Minibinder mutants against Geobacillus kaustophilus NAD-dependent protein deacetylase 2

The target was NAD-dependent protein deacetylase 2 from Geobacillus kaustophilus.

Target sequence: MDQIRQLAQWIKEANTIAVLTGAGMSTESGIPDFRSENGLYAQEDNVEYYLSEYYYKKDPVDFWRRFKRMFSLKMMGGFAPNDGHRFLRWLEEMGKTVTILTQNIDGLHTKAGSTNVIELHGTLQTATCPSCGNKYDLSFINRHEVPRCEKCQTIVKPDVVLFGGLVPRMEEAFAAAAASDLLLAMGTSLEVAPVNQIPFYVAAESPATRKVLINKTATRMDGMFDLVIYGGIGKTVASVRKQIQAE

Starting binder sequence: FDNMTEEGLTPEQKEALRIYKIFHRIVKRYANKLREEGKHESADELFEFHNETFDRWMAFFFR

All structures and changes in binding described here were predicted by computer, and none was measured at the bench.

The first mutant combined I19K and F60S. In the starting binder, which served as the baseline, I19 on helix 1 lay against target M170, and F60 on helix 2 against target E48 and F163. Predicted affinity was similar, so the baseline was kept. K19 still reached M170 and formed a salt bridge with target E171, which binder R18 let go, while S60 hydrogen-bonded to the backbone of target G164. The new polar contacts may have offset the loss of the ring.

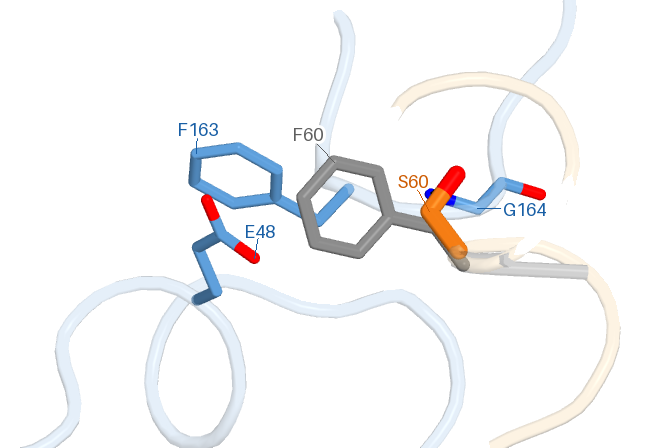
F60S near target E48, F163 and G164, with the old side chain in gray, the new one in orange and target residues in blue. In every panel, a dashed line is a polar contact in that particular model; the text goes by what most predictions agree on, which may be fewer bonds.

The next mutant carried E12K, I22F and S42L. Binder E12 only grazed target L166, and neither I22 nor S42 had a consistent partner. Together the mutations were predicted to make the binder bind better, and all three entered the baseline. K12 settled against L166, though near the like charge of target K57, while F22 met target Y201 and L42 met target G223. Extending the packed surface probably helped, but no one mutation could be credited.

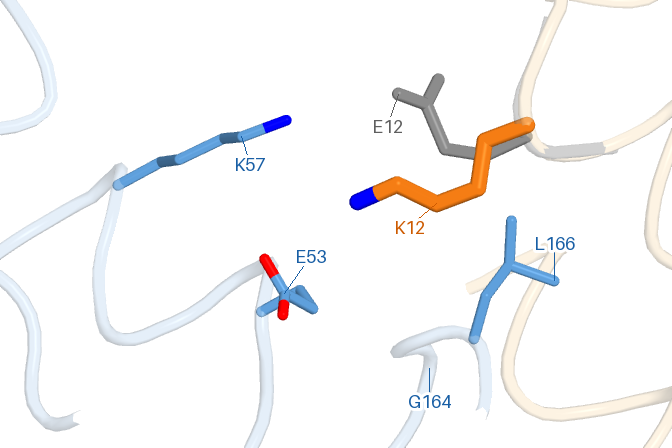
E12K with target E53, K57, G164 and L166.

V27A shortened a helix 1 side chain that rested on target F200. The mutant's modelled binding paralleled the baseline's, and it was not adopted. A27 still touched F200, and binder I26 and H50 gained packing against target E205 and Q197, respectively, while binder R56 lost a salt bridge to target E48. A methyl group seemed sufficient here.

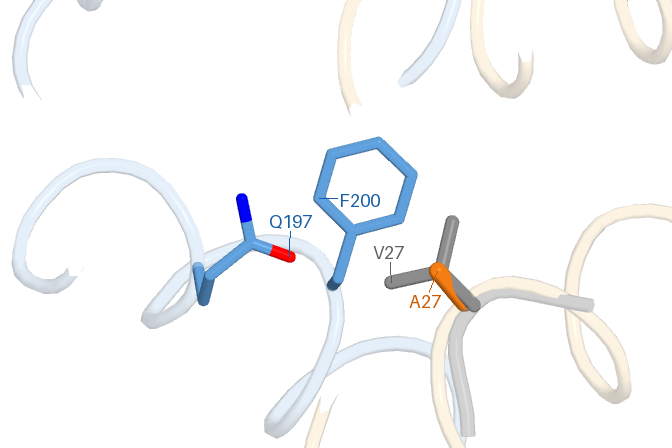
V27A beside target Q197 and F200.

F23T, Y30M and T53M were made together. Binder F23 contacted target F174, Q197 and Y201, and Y30 covered target F200, A203 and M224. T53 touched target E191 and hydrogen-bonded to target N196. Swapped into the baseline, the mutations severely impaired predicted binding and were dropped. T23 kept only Q197, M30 lost A203, and M53 retained E191 without the bond to N196. Removing two aromatic rings and a hydrogen bond at once was the likely cause, though their shares could not be separated.

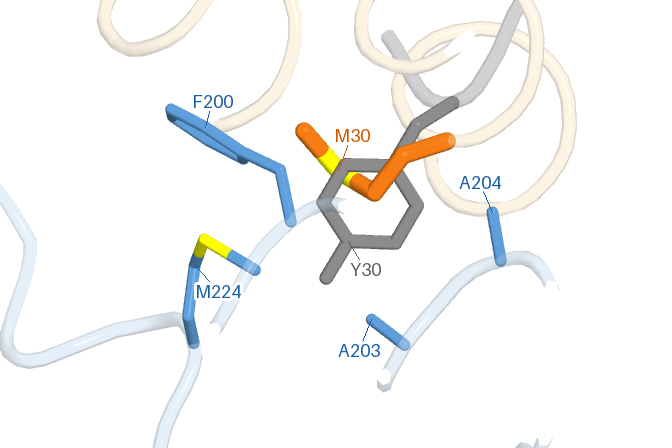
Y30M among target F200, A203, A204 and M224.

R63L changed the binder's C-terminal loop residue, which made only a glancing contact with target Y54. The prediction was that binding would improve, and L63 joined the baseline. The leucine lay against Y54, with no contact changes elsewhere. The gain belonged to this one mutation, probably because a compact nonpolar side chain suited the tyrosine ring better than a long, charged one.

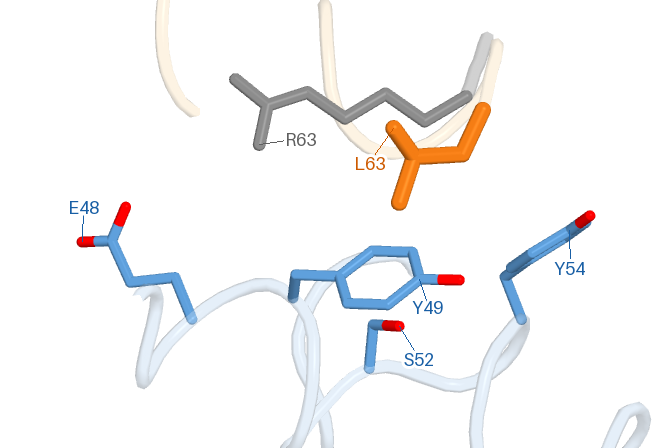
R63L with target E48, Y49, S52 and Y54.

R56H and L63V altered the binder's salt bridge partner for target E48 and its contact with target Y54. The pair appeared to impair modelled binding and was set aside. H56 made a hydrogen bond to E48 in place of the salt bridge, and V63 had no lasting contact, presumably being too short to reach Y54. Binder R29 also lost a salt bridge to target E205, and binder H50 came off target F200. Either mutation could have been responsible.

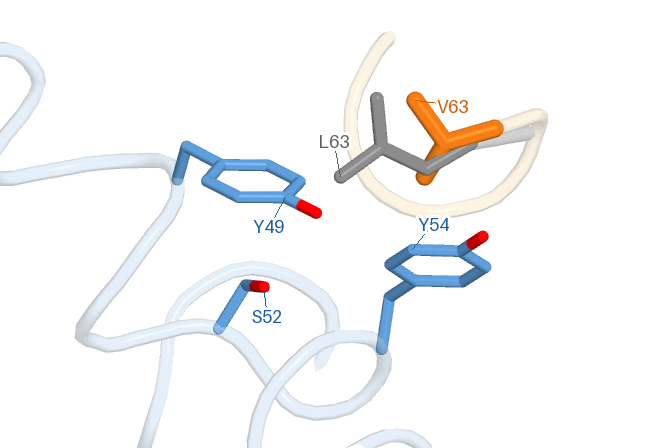
L63V near target Y49, S52 and Y54.

E52W replaced a helix 2 glutamate that formed a salt bridge with target R220. Predicted affinity was slightly lower than the baseline's, so E52 stayed. W52 hardly reached R220, which paired with the binder's own E48 instead. That substitute salt bridge may explain why losing the charge cost so little.

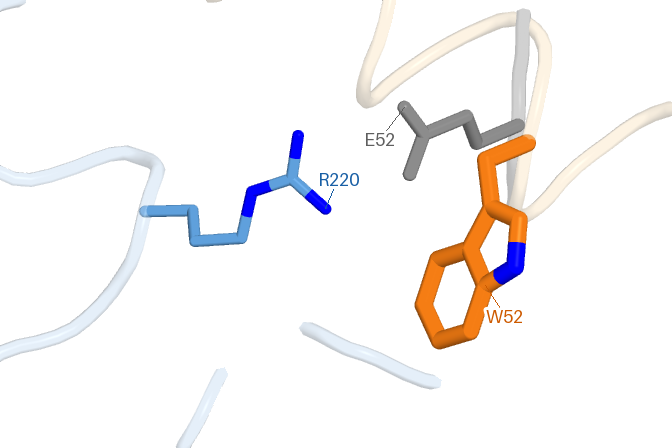
E52W beside target R220.

F49H and T53S sat a turn apart on helix 2. Binder F49 nestled among target L190, E191, R220 and M221, while T53 contacted target E191 and N196. The mutations made the binder bind worse in the prediction and were not kept. H49 hydrogen-bonded to the L190 backbone and held the other partners, and S53 preserved the bond to N196 but lost E191. Since hydrogen bonding survived, the loss of nonpolar surface from the phenyl ring, the threonine methyl or both was a plausible cause.

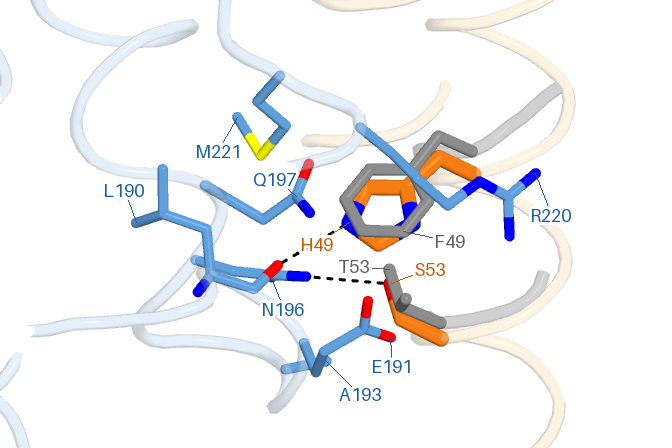
F49H and T53S with target L190, E191, N196, R220 and M221.

Another helix 2 mutant combined L46K, F54M and W57Y. Binder L46 touched target F200, M221 and M224. F54 and W57 both lay over target A193 and P194, with F54 also reaching Q197. Computed binding roughly matched the baseline, which was retained. M54 and Y57 kept the same partners, and K46 traded M221 for a hydrogen bond to the backbone of target R220. The lysine's hydrocarbon stem probably stood in for leucine against F200 and M224.

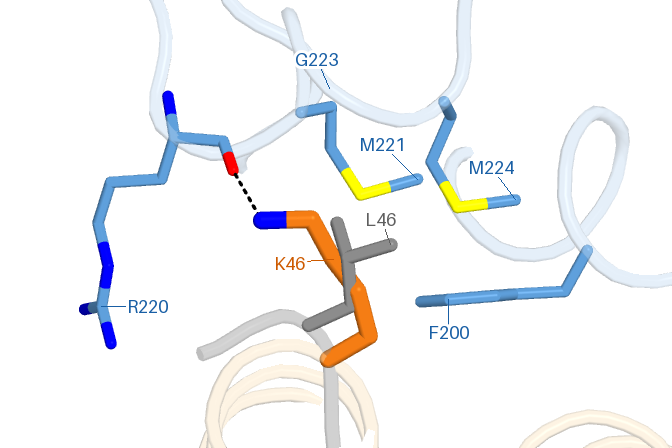
L46K among target F200, R220, M221 and M224.

F23L and L42H changed one residue on each helix. In this baseline, binder F23 contacted target M170, F174, Q197 and Y201, and L42 rested on target G223. The swap did not appreciably alter predicted binding and was not carried forward. L23 kept F174 and Q197, and H42 stayed against G223. Both mutations may have been neutral, or their effects may have cancelled.

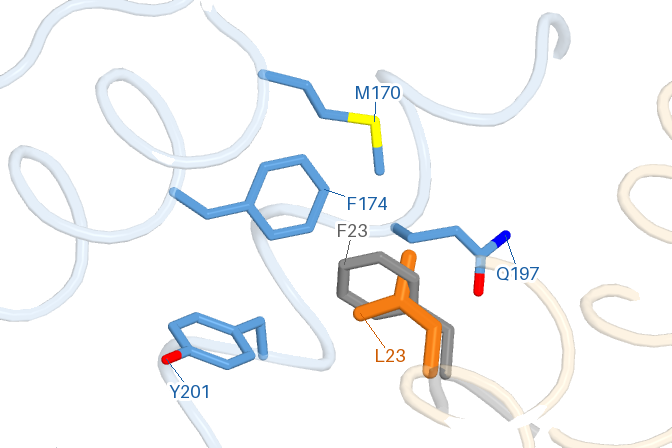
F23L with target M170, F174, Q197 and Y201.

F54L, W57Y and F60Y changed three aromatic residues of helix 2. The first two shared target A193 and P194, F54 also met target Q197, and F60 leaned on target E48 and F163. Binding was expected to be essentially untouched, and the baseline stood. L54 merely brushed A193, whereas Y57 and Y60 preserved the old contacts and Y60 added a hydrogen bond to target E48. This stretch seemed tolerant, although the new bond may have masked a loss at position 54.

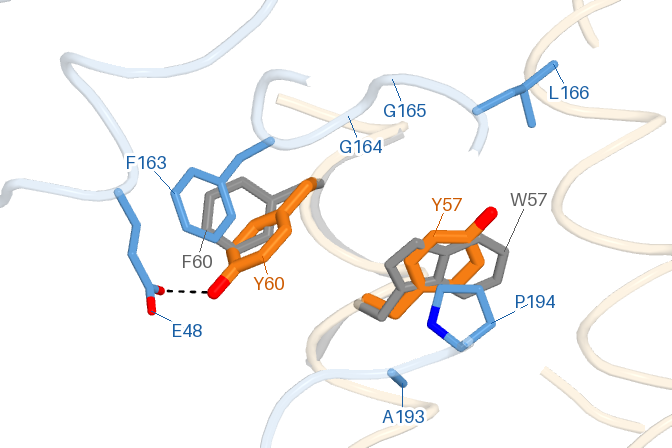
F60Y and W57Y near target E48, F163, A193 and P194.

L42Y replaced the binder leucine that lay against target G223. It appeared to weaken predicted binding, so L42 remained. Y42 still touched G223 and hydrogen-bonded to the backbones of target R220 and G223. Elsewhere, binder F23, R29 and Y30 lost their respective contacts with target M170, E205 and A203. Accommodating the large ring may have shifted helix 1, at a cost the new hydrogen bonds did not repay.

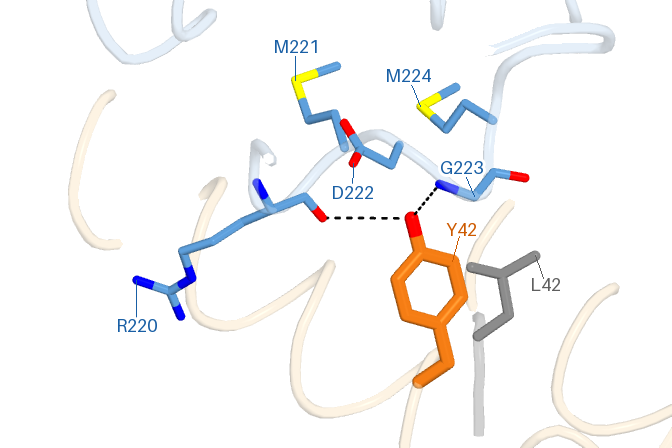
L42Y beside target R220, M221, D222, G223 and M224.

E15V, L46V and R56K came next. Binder E15 touched target L166, L46 contacted target F200, M221 and M224, and R56 paired with target E48. Predicted affinity was similar to the baseline's, and none was adopted. V15 kept L166, V46 lost only M224, and K56 maintained the salt bridge, though close to the positive charge of target R35. Either basic residue seemed able to serve at position 56.

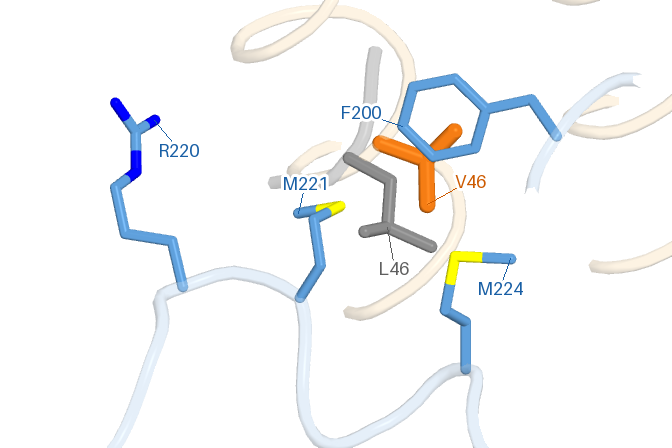
L46V with target F200, R220, M221 and M224.

I19L was paired with V27A, at binder positions facing target M170 and F200, respectively. The binder was predicted to bind no differently, and the baseline was unchanged. Both new side chains kept those partners, although binder F23 came away from target Y201. These conservative nonpolar exchanges probably preserved most of the useful packing.

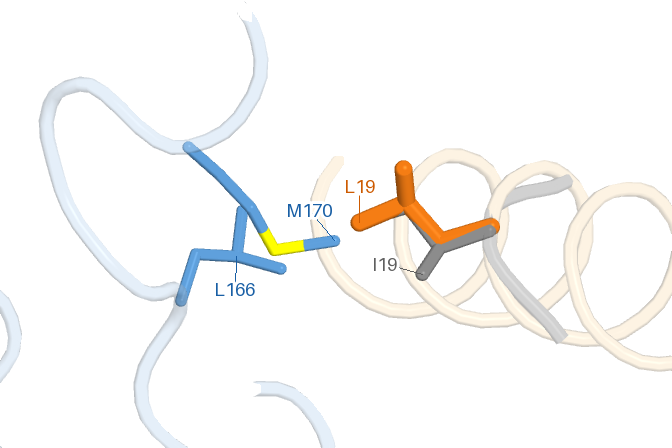
I19L near target L166 and M170.

F23L and V27A were then combined, a turn apart on helix 1. Binder F23 touched target M170, F174, Q197 and Y201, and V27 touched target F200. The mutant's modelled binding outperformed the baseline's, and both mutations were carried forward. L23 held F174 and Q197, A27 held F200, and binder I26 and H50 gained packing against target E205 and Q197, respectively. Neither mutation had brought a gain in its earlier settings, so the two smaller side chains may together have let the helices seat better. The contacts did not fully explain this, since V27A alone had produced the same additions.

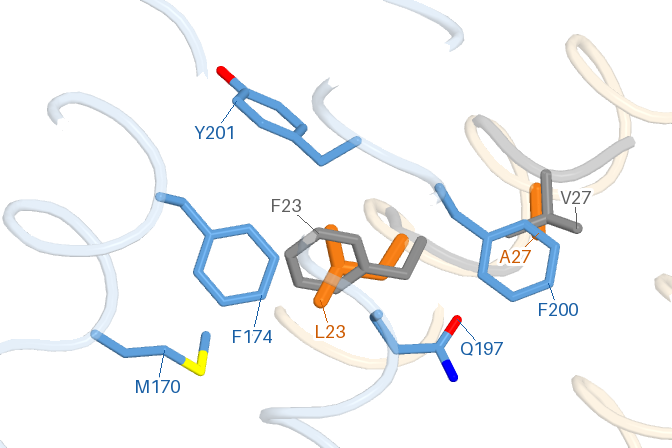
F23L and V27A among target M170, F174, Q197, F200 and Y201.

I19T, L23S and W57V were made on that baseline. Binder I19 lay against target M170, L23 against target F174 and Q197, and W57 against target A193 and P194. The swap left predicted binding about the same and was not kept. T19 only skimmed P194, S23 kept just Q197, and V57 just A193. Binder F22, I26 and F60 picked up target F174, F200 and Y49, respectively, which may have compensated.

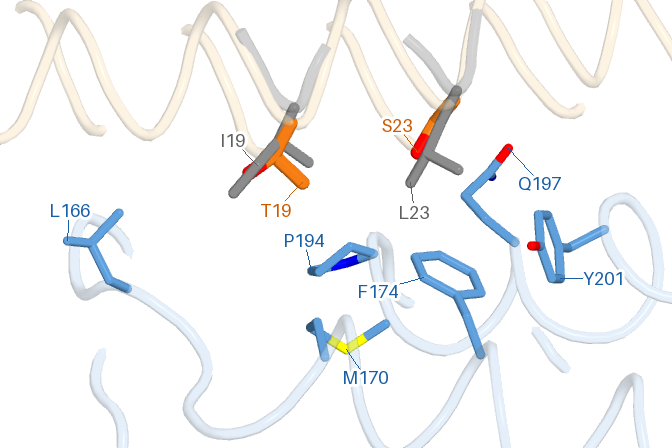
L23S and I19T with target M170, F174, P194 and Q197.

The best design overall carried E12K, I22F, F23L, V27A, S42L and R63L. Its predicted binding was far better than the starting binder's, and its interface was modelled with confidence.

Final binder sequence: FDNMTEEGLTPKQKEALRIYKFLHRIAKRYANKLREEGKHELADELFEFHNETFDRWMAFFFL

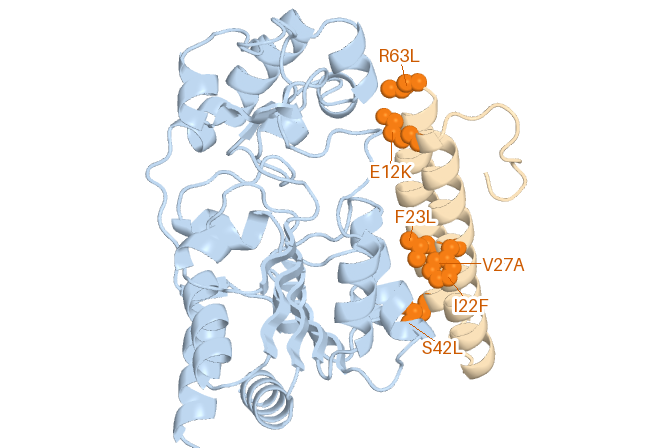
The whole final complex, with the target in pale blue, the binder in pale orange and side chains that differ from the start as orange spheres.

Overall, the predictions favored a broad, largely nonpolar face across both binder helices. On helix 1, this meant aromatic F22 against target Y201 and Y30 against target F200, A203 and M224, with the smaller pair L23 and A27 between them. On helix 2, it meant leucine at 42 against target G223, a phenyl ring at 49 among target L190, E191, R220 and M221, and threonine at 53 to touch E191 while bonding to target N196. Leucine at 63 against target Y54 was the only gain isolated to one mutation, and support for positions 22, 30, 49 and 53 came from combined mutants. Binder H50 near target Q197 and F61 against target G164 to L166 were never varied.

The favored design also matched charges, pairing binder K12, R29, E52 and R56 with target E53, E205, R220 and E48, respectively. Binder positions 15, 19, 46, 54, 57 and 60 tolerated the replacements tried. The predictions went against tyrosine at 42 and, slightly, tryptophan at 52. They also disfavored F49H with T53S, R56H with L63V and, most strongly, F23T with Y30M and T53M. Extra hydrogen bonds were no guarantee of better predicted binding, particularly when packing or a salt bridge was lost elsewhere.